# Recognition of a Corynebacterium YPDG domain by a minibinder

The target is a YPDG domain-containing protein from an unclassified Corynebacterium; the sequence may represent just one domain.

Target sequence: EPGYEDGSGKPGEDVKVPAPEFKDKDGKDTKAPEGTKFTPGENVPDGVTIDENTGEITVKVPEDAKPGDKITVPVVVTYPDGS

The site consists of exposed strand edges and neighboring loops. An 82-residue minibinder lays its single strand along those edges and rests its helices against the loops around target Pro11 and Pro67.

Starting binder: GKKETATATVQFDEATFKLLDGAEEEFEKENGEELSSDEIREARRELVKLVGSANIEKFLKENREKYLEILKEVKEKFKKLQ

Predicted starting complex, target first:
Amino acid sequence: EPGYEDGSGKPGEDVKVPAPEFKDKDGKDTKAPEGTKFTPGENVPDGVTIDENTGEITVKVPEDAKPGDKITVPVVVTYPDGS
Amino acid sequence: GKKETATATVQFDEATFKLLDGAEEEFEKENGEELSSDEIREARRELVKLVGSANIEKFLKENREKYLEILKEVKEKFKKLQ
């Protein structure tokens, strides 16, 4: 199961959110199957890009954001067909 | 293939944005005029250009008056565009 760490950014910064960590059902670290793809989910804001192969996210922090606001990025993780 | 959804969250640095809001509010109170969204965006862009995103918090703590001067200059620029 994939999981992202939270990011934080300052005005005008491009924030990189590292590739997601994968956990098995026991909570142990594991790796994504080779060929896993990462695509944007619903309602991804402008200024966000997702690396299709790694899942790394880049978010441009708007200069005029408000304190306490956040950007939420849903990412669809598509696993290769394993039969 | 099977699909799952994961969510990433990026929070805005609260300390830096609060200092910006505070300086902008101080300007509005002292000058009796509101800053528009365009004026705020321009002033913040000027500040990012001047000191860099990473240094804004320190700059506002040590040199708040210089940001107030930027706000004044931006306000005057927008008045000339009327």
């Amino acid at each position: 199961e994939p999981g992202y760490e939270d990011g934080s950014g300052k005005p005008g910064e491009d924030v990189k959110v590292p590739a997601p960590e994968f956990k098995d059902k026991d909570g142990k670290d594991t790796k994504a199957p080779e060929g896993t793809k990462f695509t944007p989910g619903e309602n991804v804001p402008d200024g966000v890009t997702i690396d299709e192969n790694t899942g790394e996210i880049t978010v441009k922090v708007p200069e005029d954001a408000k304190p306490g606001d956040k950007i939420t990025v849903p990412v669809v993780v598509t696993y290769p067909d394993g039969s | 293939g099977k699909k799952e959804t994961a969510t990433a969250t990026v929070q805005f640095d609260e300390a830096t944005f609060k200092l910006l809001d505070g300086a902008e509010e101080e300007f509005e109170k002292e000058n009796g005029e509101e800053l528009s969204s365009d004026e705020i965006r321009e002033a913040r862009r000027e500040l990012v250009k001047l000191v860099g995103s990473a240094n804004i918090e320190k700059f506002l703590k040590e040199n708040r008056e210089k940001y107030l001067e930027i706000l004044k200059e931006v306000k005057e620029k927008f008045k000339k565009l009327q």

All structures and binding outcomes here are computed, and none has been measured. Each trial alters the reference, the best binder so far.

## Trial 1: Gln11 to Lys, Lys77 to Glu

Carrying these substitutions, the binder probably binds no differently from the reference, which stays. Strand position 11 hydrogen-bonds to target Gly7 and Gly9 through its backbone, as either residue can. Position 77, in the fourth helix, has no lasting target contact before or after.

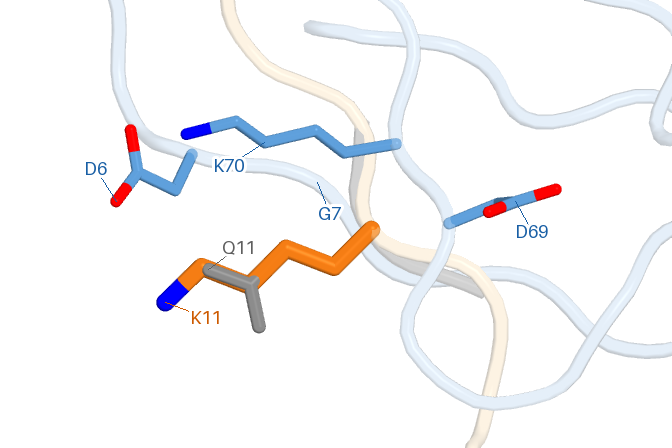
Gln11 to Lys near target Asp6, Gly7, Asp69 and Lys70, with the old side chain gray, the new one orange and target residues blue. Here and below, any dashes link polar atoms that lie close in one sampled model; a bond that most other predictions lack is treated as absent in the text.

## Trial 2: Ala8 to Phe, Phe17 to Trp

This pair seems to hurt predicted binding badly. In the reference, strand residue Ala8 lies against target Tyr4, and first-helix Phe17 nestles among target Lys10, Pro11, Val61, Ala65 and Pro67. The variant cannot be placed reliably; either larger side chain may overcrowd its site.

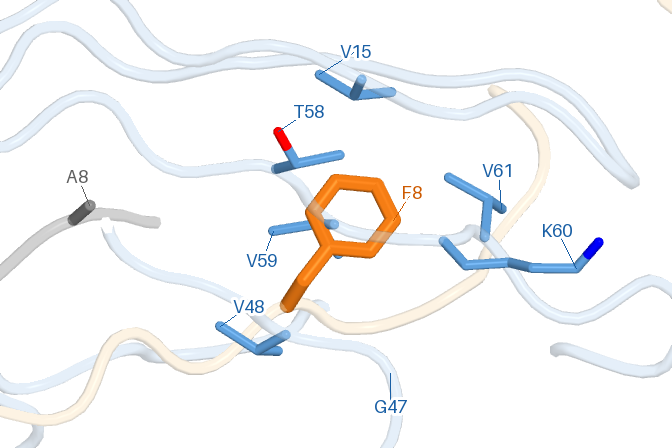
Ala8 to Phe, overlaid on the earlier pose, with target Val15, Val59 and Val61.

## Trial 3: Thr9 to Arg, Val10 to Ser, Asp21 to Lys

With these substitutions, predicted affinity falls sharply, and the binding geometry becomes uncertain. Originally, strand residues Thr9 and Val10 touch target Lys70 and target Val15 and Val59, respectively, while first-helix Asp21 meets target Pro67. Serine may shed useful nonpolar contact, or arginine may repel the target lysine.

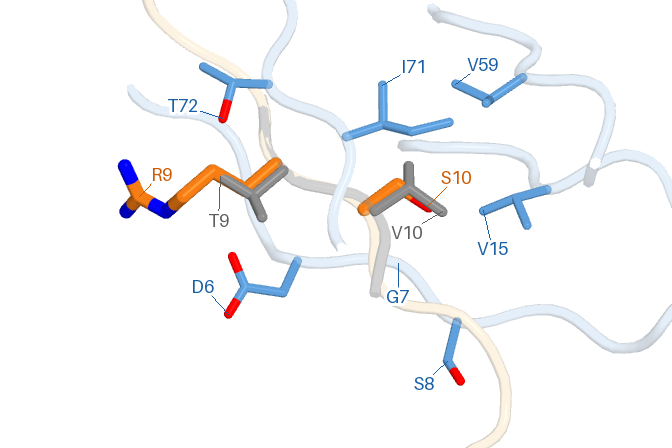
Val10 to Ser and Thr9 to Arg, with target Asp6, Val15, Val59 and Ile71.

## Trial 4: Ala8 to Tyr, Arg41 to Tyr

In the presence of these tyrosines, predicted binding is diminished, and no dependable arrangement emerges. Tyrosine cannot reproduce the salt bridge from second-helix Arg41 to target Asp64, and it may be too bulky for Ala8's place beside target Tyr4.

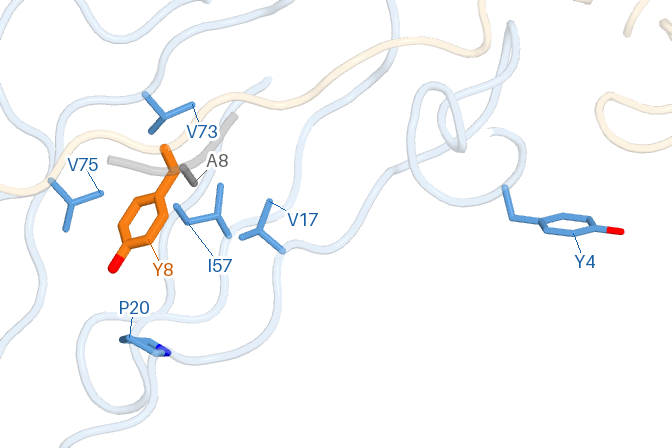
Ala8 to Tyr among target Tyr4, Val17, Val73 and Val75.

## Trial 5: Arg44 to Lys, Arg45 to His

These second-helix substitutions give a predicted loss of affinity. Arg44 hydrogen-bonds to the backbone of target Glu63 and Ala65, whereas lysine only grazes that loop. His45 trades arginine's packing on target Glu63 for a hydrogen bond. Position 44 may need arginine's broad hydrogen-bonding head as well as its charge.

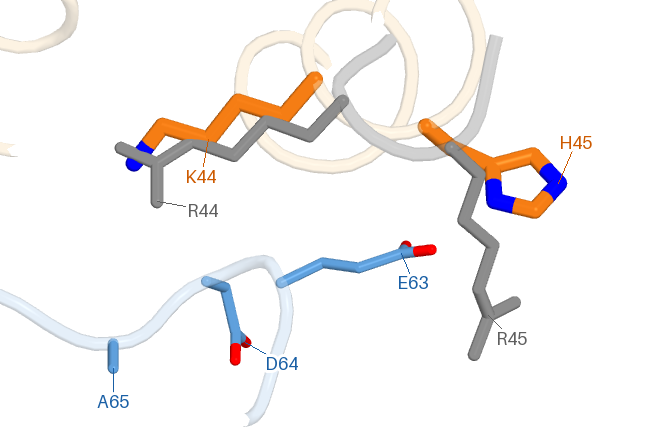
Arg44 to Lys and Arg45 to His beside target Glu63, Asp64 and Ala65.

## Trial 6: Gln11 to Lys, Phe12 to Pro

With these strand substitutions, predicted affinity rises greatly, and the variant becomes the reference. Lys11 adds a hydrogen bond involving backbone with target Ser8. Pro12 still touches target Ala65 and Asp69, but loses phenylalanine's contacts with target Val61, Pro62 and Ile71 and its backbone bond to Asp69.

Lys11 made no apparent difference in trial 1, which points toward position 12 or the combination. The lost contacts do not explain the gain, though removing a bulky ring might relieve strain.

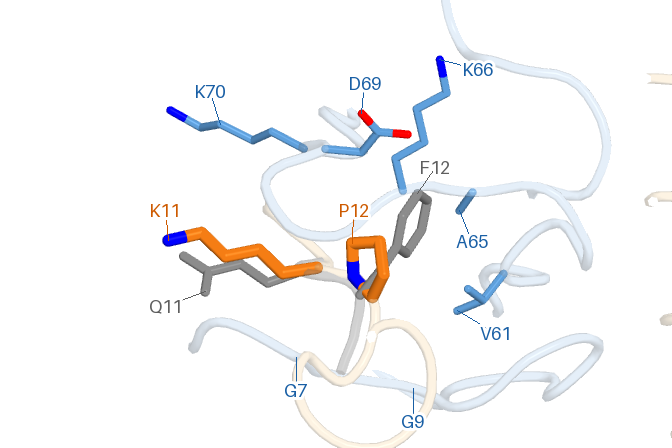
Phe12 to Pro and Gln11 to Lys, with target Gly9, Val61, Ala65 and Asp69.

## Trial 7: Glu4 to Ile, Asp21 to Tyr

Carrying this pair, the binder is probably weaker than the reference. Near the start of the strand, Ile4 gains contact with target Pro2 but cannot keep glutamate's hydrogen bond to target Tyr79. Tyr21 loses aspartate's faint contact with target Pro67. Either substitution could be responsible.

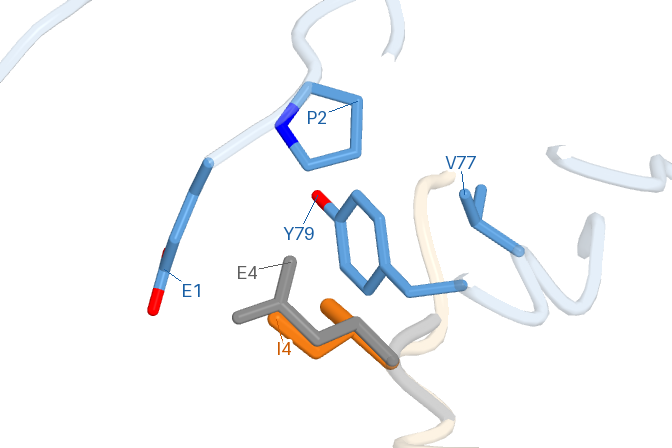
Glu4 to Ile beside target Pro2, Val77 and Tyr79.

## Trial 8: Glu4 to Ala, Ala6 to Trp, Pro12 to Val

These strand substitutions seem to help predicted binding, and all are carried into the new reference. Ala6 touches target Pro2 and Tyr4; tryptophan also reaches target Gly3, Pro20, Phe22 and Val77, a largely nonpolar patch suited to its ring. Val12 restores contact with target Val61 and the backbone bond to target Asp69 that proline cannot donate. Ala4 gives up target Tyr79 but stays paired with target Val77. Better burial and strand pairing plausibly share the credit.

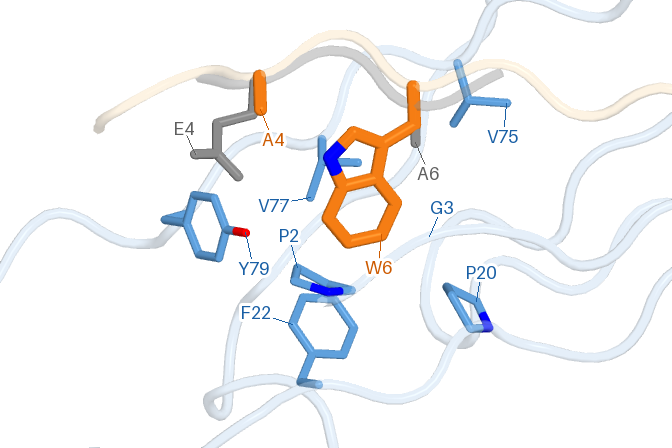
Ala6 to Trp and Glu4 to Ala, with target Pro2, Pro20, Phe22, Val77 and Tyr79.

## Trial 9: Phe17 to Trp, Ala54 to Val

Modified in this way, the binder falls steeply in predicted affinity. Trp17 keeps none of phenylalanine's steady contacts, and binder Lys18 and Asp21 leave target Pro67. Third-helix Val54 loses only a glancing contact with target Lys10. The larger ring probably fits poorly between the target loops.

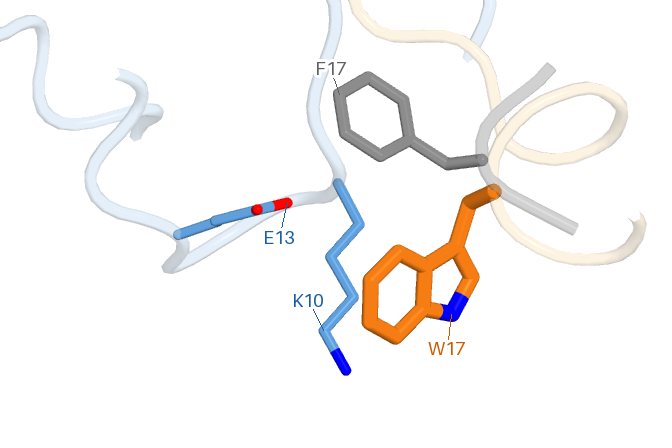
Phe17 to Trp near target Lys10 and Glu13, with the old binder overlaid on the new pose.

## Trial 10: Lys11 to Asp, Phe17 to His

In the presence of this pair, predicted binding is greatly diminished. Asp11 forms a salt bridge with target Lys70 but loses the bond to target Ser8. His17 hydrogen-bonds to target Ala65 yet loses target Lys10 and Val61, and binder Arg45 releases target Glu63. The new polar interactions apparently cannot repay the losses.

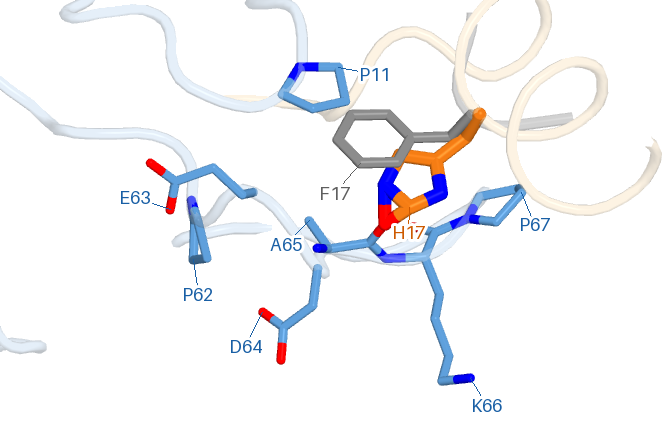
Phe17 to His beside target Pro11, Ala65, Lys66 and Pro67.

## Trial 11: Trp6 to Met, Val10 to Ile, Val48 to Glu

This variant shows a large predicted loss of affinity. Met6 retains tryptophan's partners except target Pro2, and Ile10 additionally reaches target Val17. In the second helix, Glu48 exchanges valine's packing on target Pro11 for a salt bridge to target Lys66. Binder Asp13 and Thr16 also loosen their hold on target Lys10, so disturbance of that loop may be the cost.

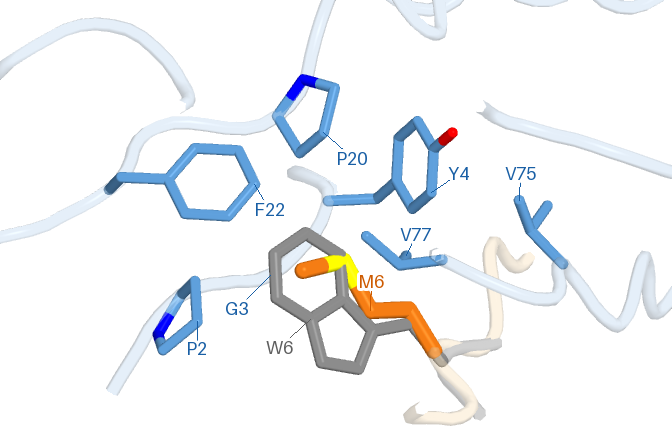
Trp6 to Met among target Pro2, Tyr4, Pro20 and Phe22.

## Trial 12: Thr7 to Lys, Arg45 to Lys

With these lysines, predicted affinity stays about where it was, and the reference is retained. On the strand, Lys7 leans on target Thr72, which threonine only brushes. Lys45 still lies against target Glu63 but lacks the reference's salt bridge. That bridge may be dispensable, or the effects may cancel.

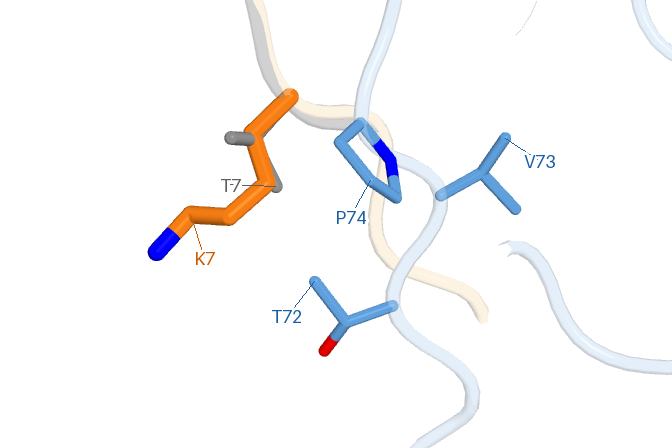
Thr7 to Lys beside target Thr72, Val73 and Pro74.

## Trial 13: Lys11 to Glu, Arg45 to Ala

Carrying these substitutions, the binder is probably far weaker than the reference. Glu11 keeps its backbone bonds and pairs with target Lys70, but approaches the like-charged target Asp6. Ala45 loses target Glu63 altogether. Repulsion, lost packing or both could account for the result.

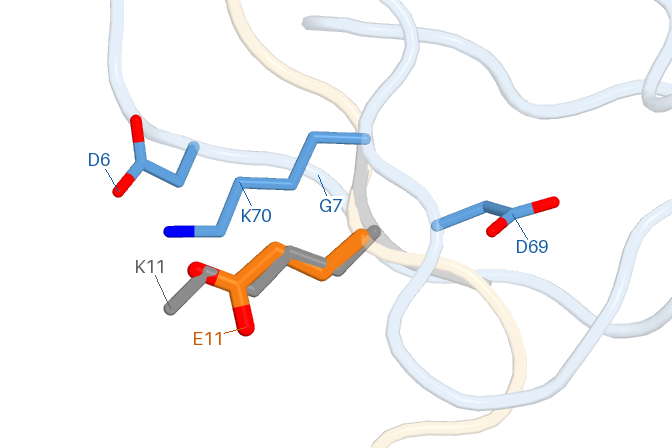
Lys11 to Glu near target Asp6, Asp69 and Lys70.

## Trial 14: Trp6 to Met, Val10 to His, Ile56 to Leu

This set seems to hurt predicted binding severely. Met6 loses target Gly3 and Phe22, while third-helix Leu56 preserves contact with target Pro11. His10 leaves target Val15 and Val59, and its neighbors Thr9 and Lys11 lose bonds to target Gly7 and Ser8. A polar ring in valine's nonpolar seat may disrupt strand pairing.

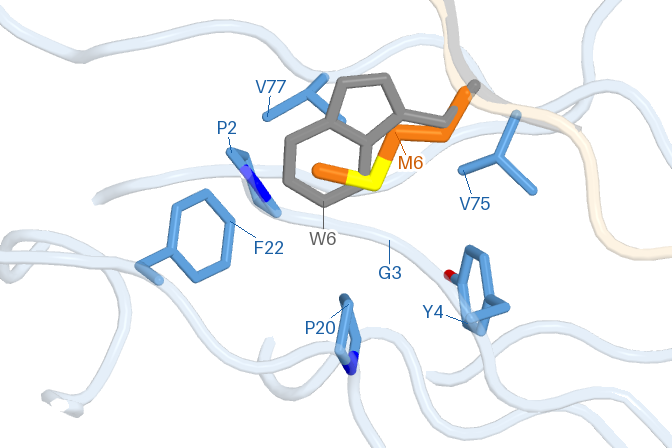
Trp6 to Met with target Gly3, Tyr4, Pro20 and Phe22.

## Trial 15: Asp13 to Ala, Asp21 to Leu

With this pair, the binder's predicted affinity falls. At the strand's end, Ala13 keeps the backbone bond to target Gly9 but forfeits the salt bridge to target Lys10. Binder Thr16 and Glu57 lose their bonds to that lysine too, suggesting an interdependent polar network. Leu21 also loses contact with target Pro67.

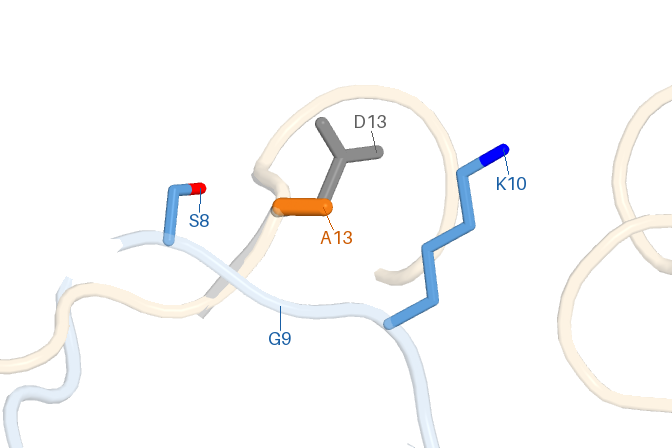
Asp13 to Ala beside target Ser8, Gly9 and Lys10.

## Trial 16: Ala4 to Gln, Arg41 to Val, Arg44 to Tyr

In the presence of these substitutions, predicted binding is strongly diminished. Gln4 gains packing and a hydrogen bond with target Tyr79. However, Val41 loses the salt bridge to target Asp64, and Tyr44 abandons target Glu63 and Ala65, merely skimming target Pro11. Releasing this acidic loop probably outweighs the new contacts.

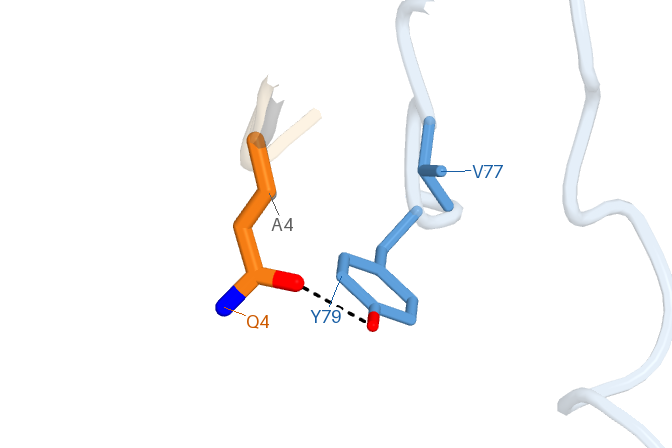
Ala4 to Gln beside target Val77 and Tyr79.

## Trial 17: Trp6 to Met, Thr9 to Asp

This variant gives predicted parity, so the reference stands. Met6 covers tryptophan's patch apart from target Pro2. Asp9 adds a salt bridge to target Lys70 and a hydrogen bond to target Thr72, while nearing the negative target Asp6. Unless Asp9 compensates, methionine is an adequate replacement, and the losses in trials 11 and 14 likely arise from its companion substitutions.

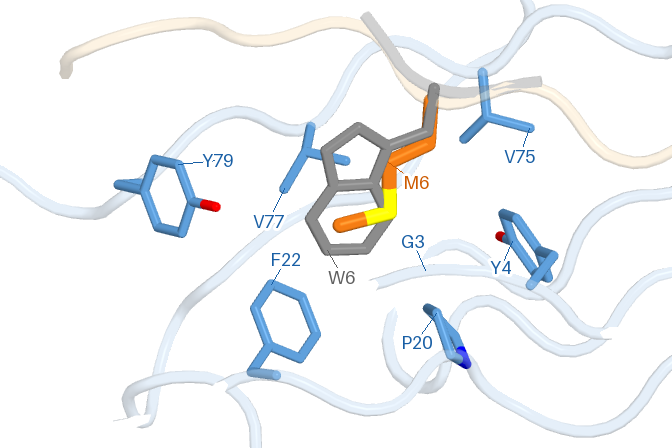
Trp6 to Met among target Tyr4, Pro20, Phe22 and Val77.

## Trial 18: Lys3 to Arg, Arg44 to Lys, Ala54 to Glu

With these substitutions, predicted affinity falls sharply. At the strand's beginning, Arg3 keeps contact with target Thr78 but loses target Val76. Neither Lys44 nor Glu54 engages the target steadily, and binder Thr16 leaves target Lys10 and Pro11. As in trial 5, lysine seems unable to reproduce Arg44's hold on the target backbone.

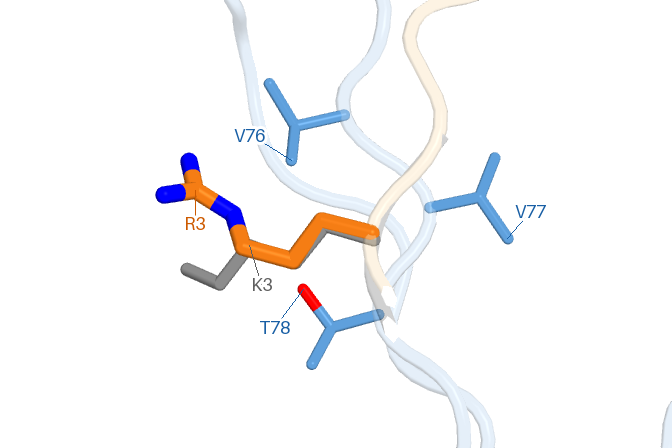
Lys3 to Arg beside target Val76, Val77 and Thr78.

## Trial 19: Lys18 to Tyr, Arg45 to Asn

Carrying this pair, the binder is probably much weaker than the reference. First-helix Lys18 ordinarily rests on target Pro67, and Arg45 pairs with target Glu63. Both long, positive side chains are gone, but without a trustworthy model of the complex the cause remains open.

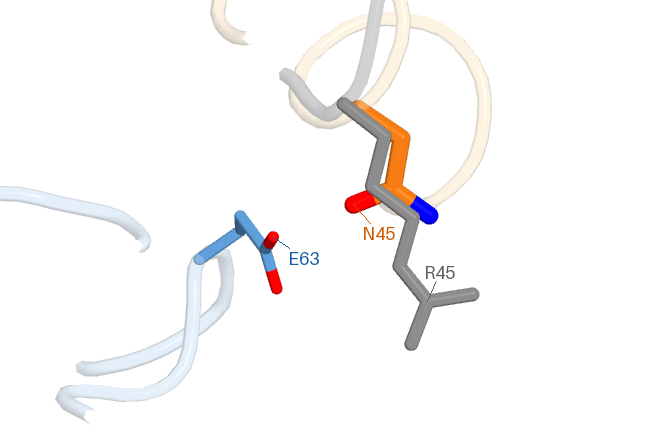
Arg45 to Asn, overlaid on the earlier pose, beside target Glu63.

## What the target asks of a binder

The best design comes from trial 8. It differs from the start at Ala4, Trp6, Lys11 and Val12, and is predicted to bind far better.

Final binder: GKKATWTATVKVDEATFKLLDGAEEEFEKENGEELSSDEIREARRELVKLVGSANIEKFLKENREKYLEILKEVKEKFKKLQ

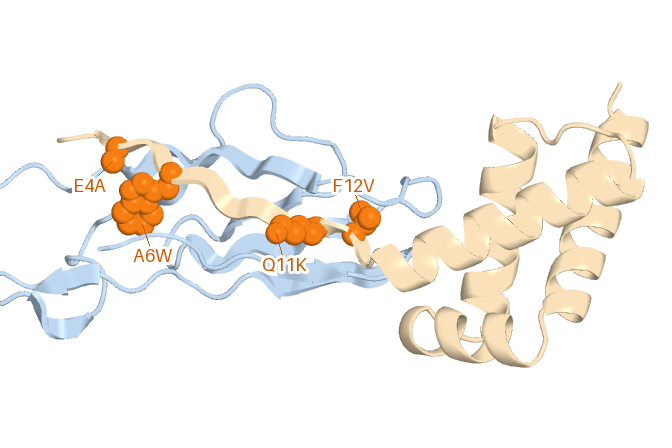
The final complex, with the target pale blue, the binder pale orange and side chains that differ from the start as orange spheres.

The predictions favor a binder strand whose backbone pairs with target Gly7 and Gly9 on one side and Asp69 through Tyr79 on the other. Along it, they favor a large nonpolar residue at position 6 (tryptophan, or possibly methionine), small Ala8, Val10 against the target's valines, and a compact residue such as valine at 12.

Around the loops, they favor binder Phe17 between target Pro11 and Pro67, nonpolar Val48 against Pro11, and Asp13, Thr16 and Glu57 around target Lys10. The acidic loop at target Glu63 and Asp64 appears best served by binder Arg41, Arg44 and a long positive side chain at 45.

Because substitutions were tested in groups, individual preferences remain inferences. The predictions argue against aromatic rings at binder position 8, polar residues at 10, acids at 11, tryptophan or histidine at 17, and replacing Arg44, even with lysine. New salt bridges do not appear to rescue a design that gives up its existing packing.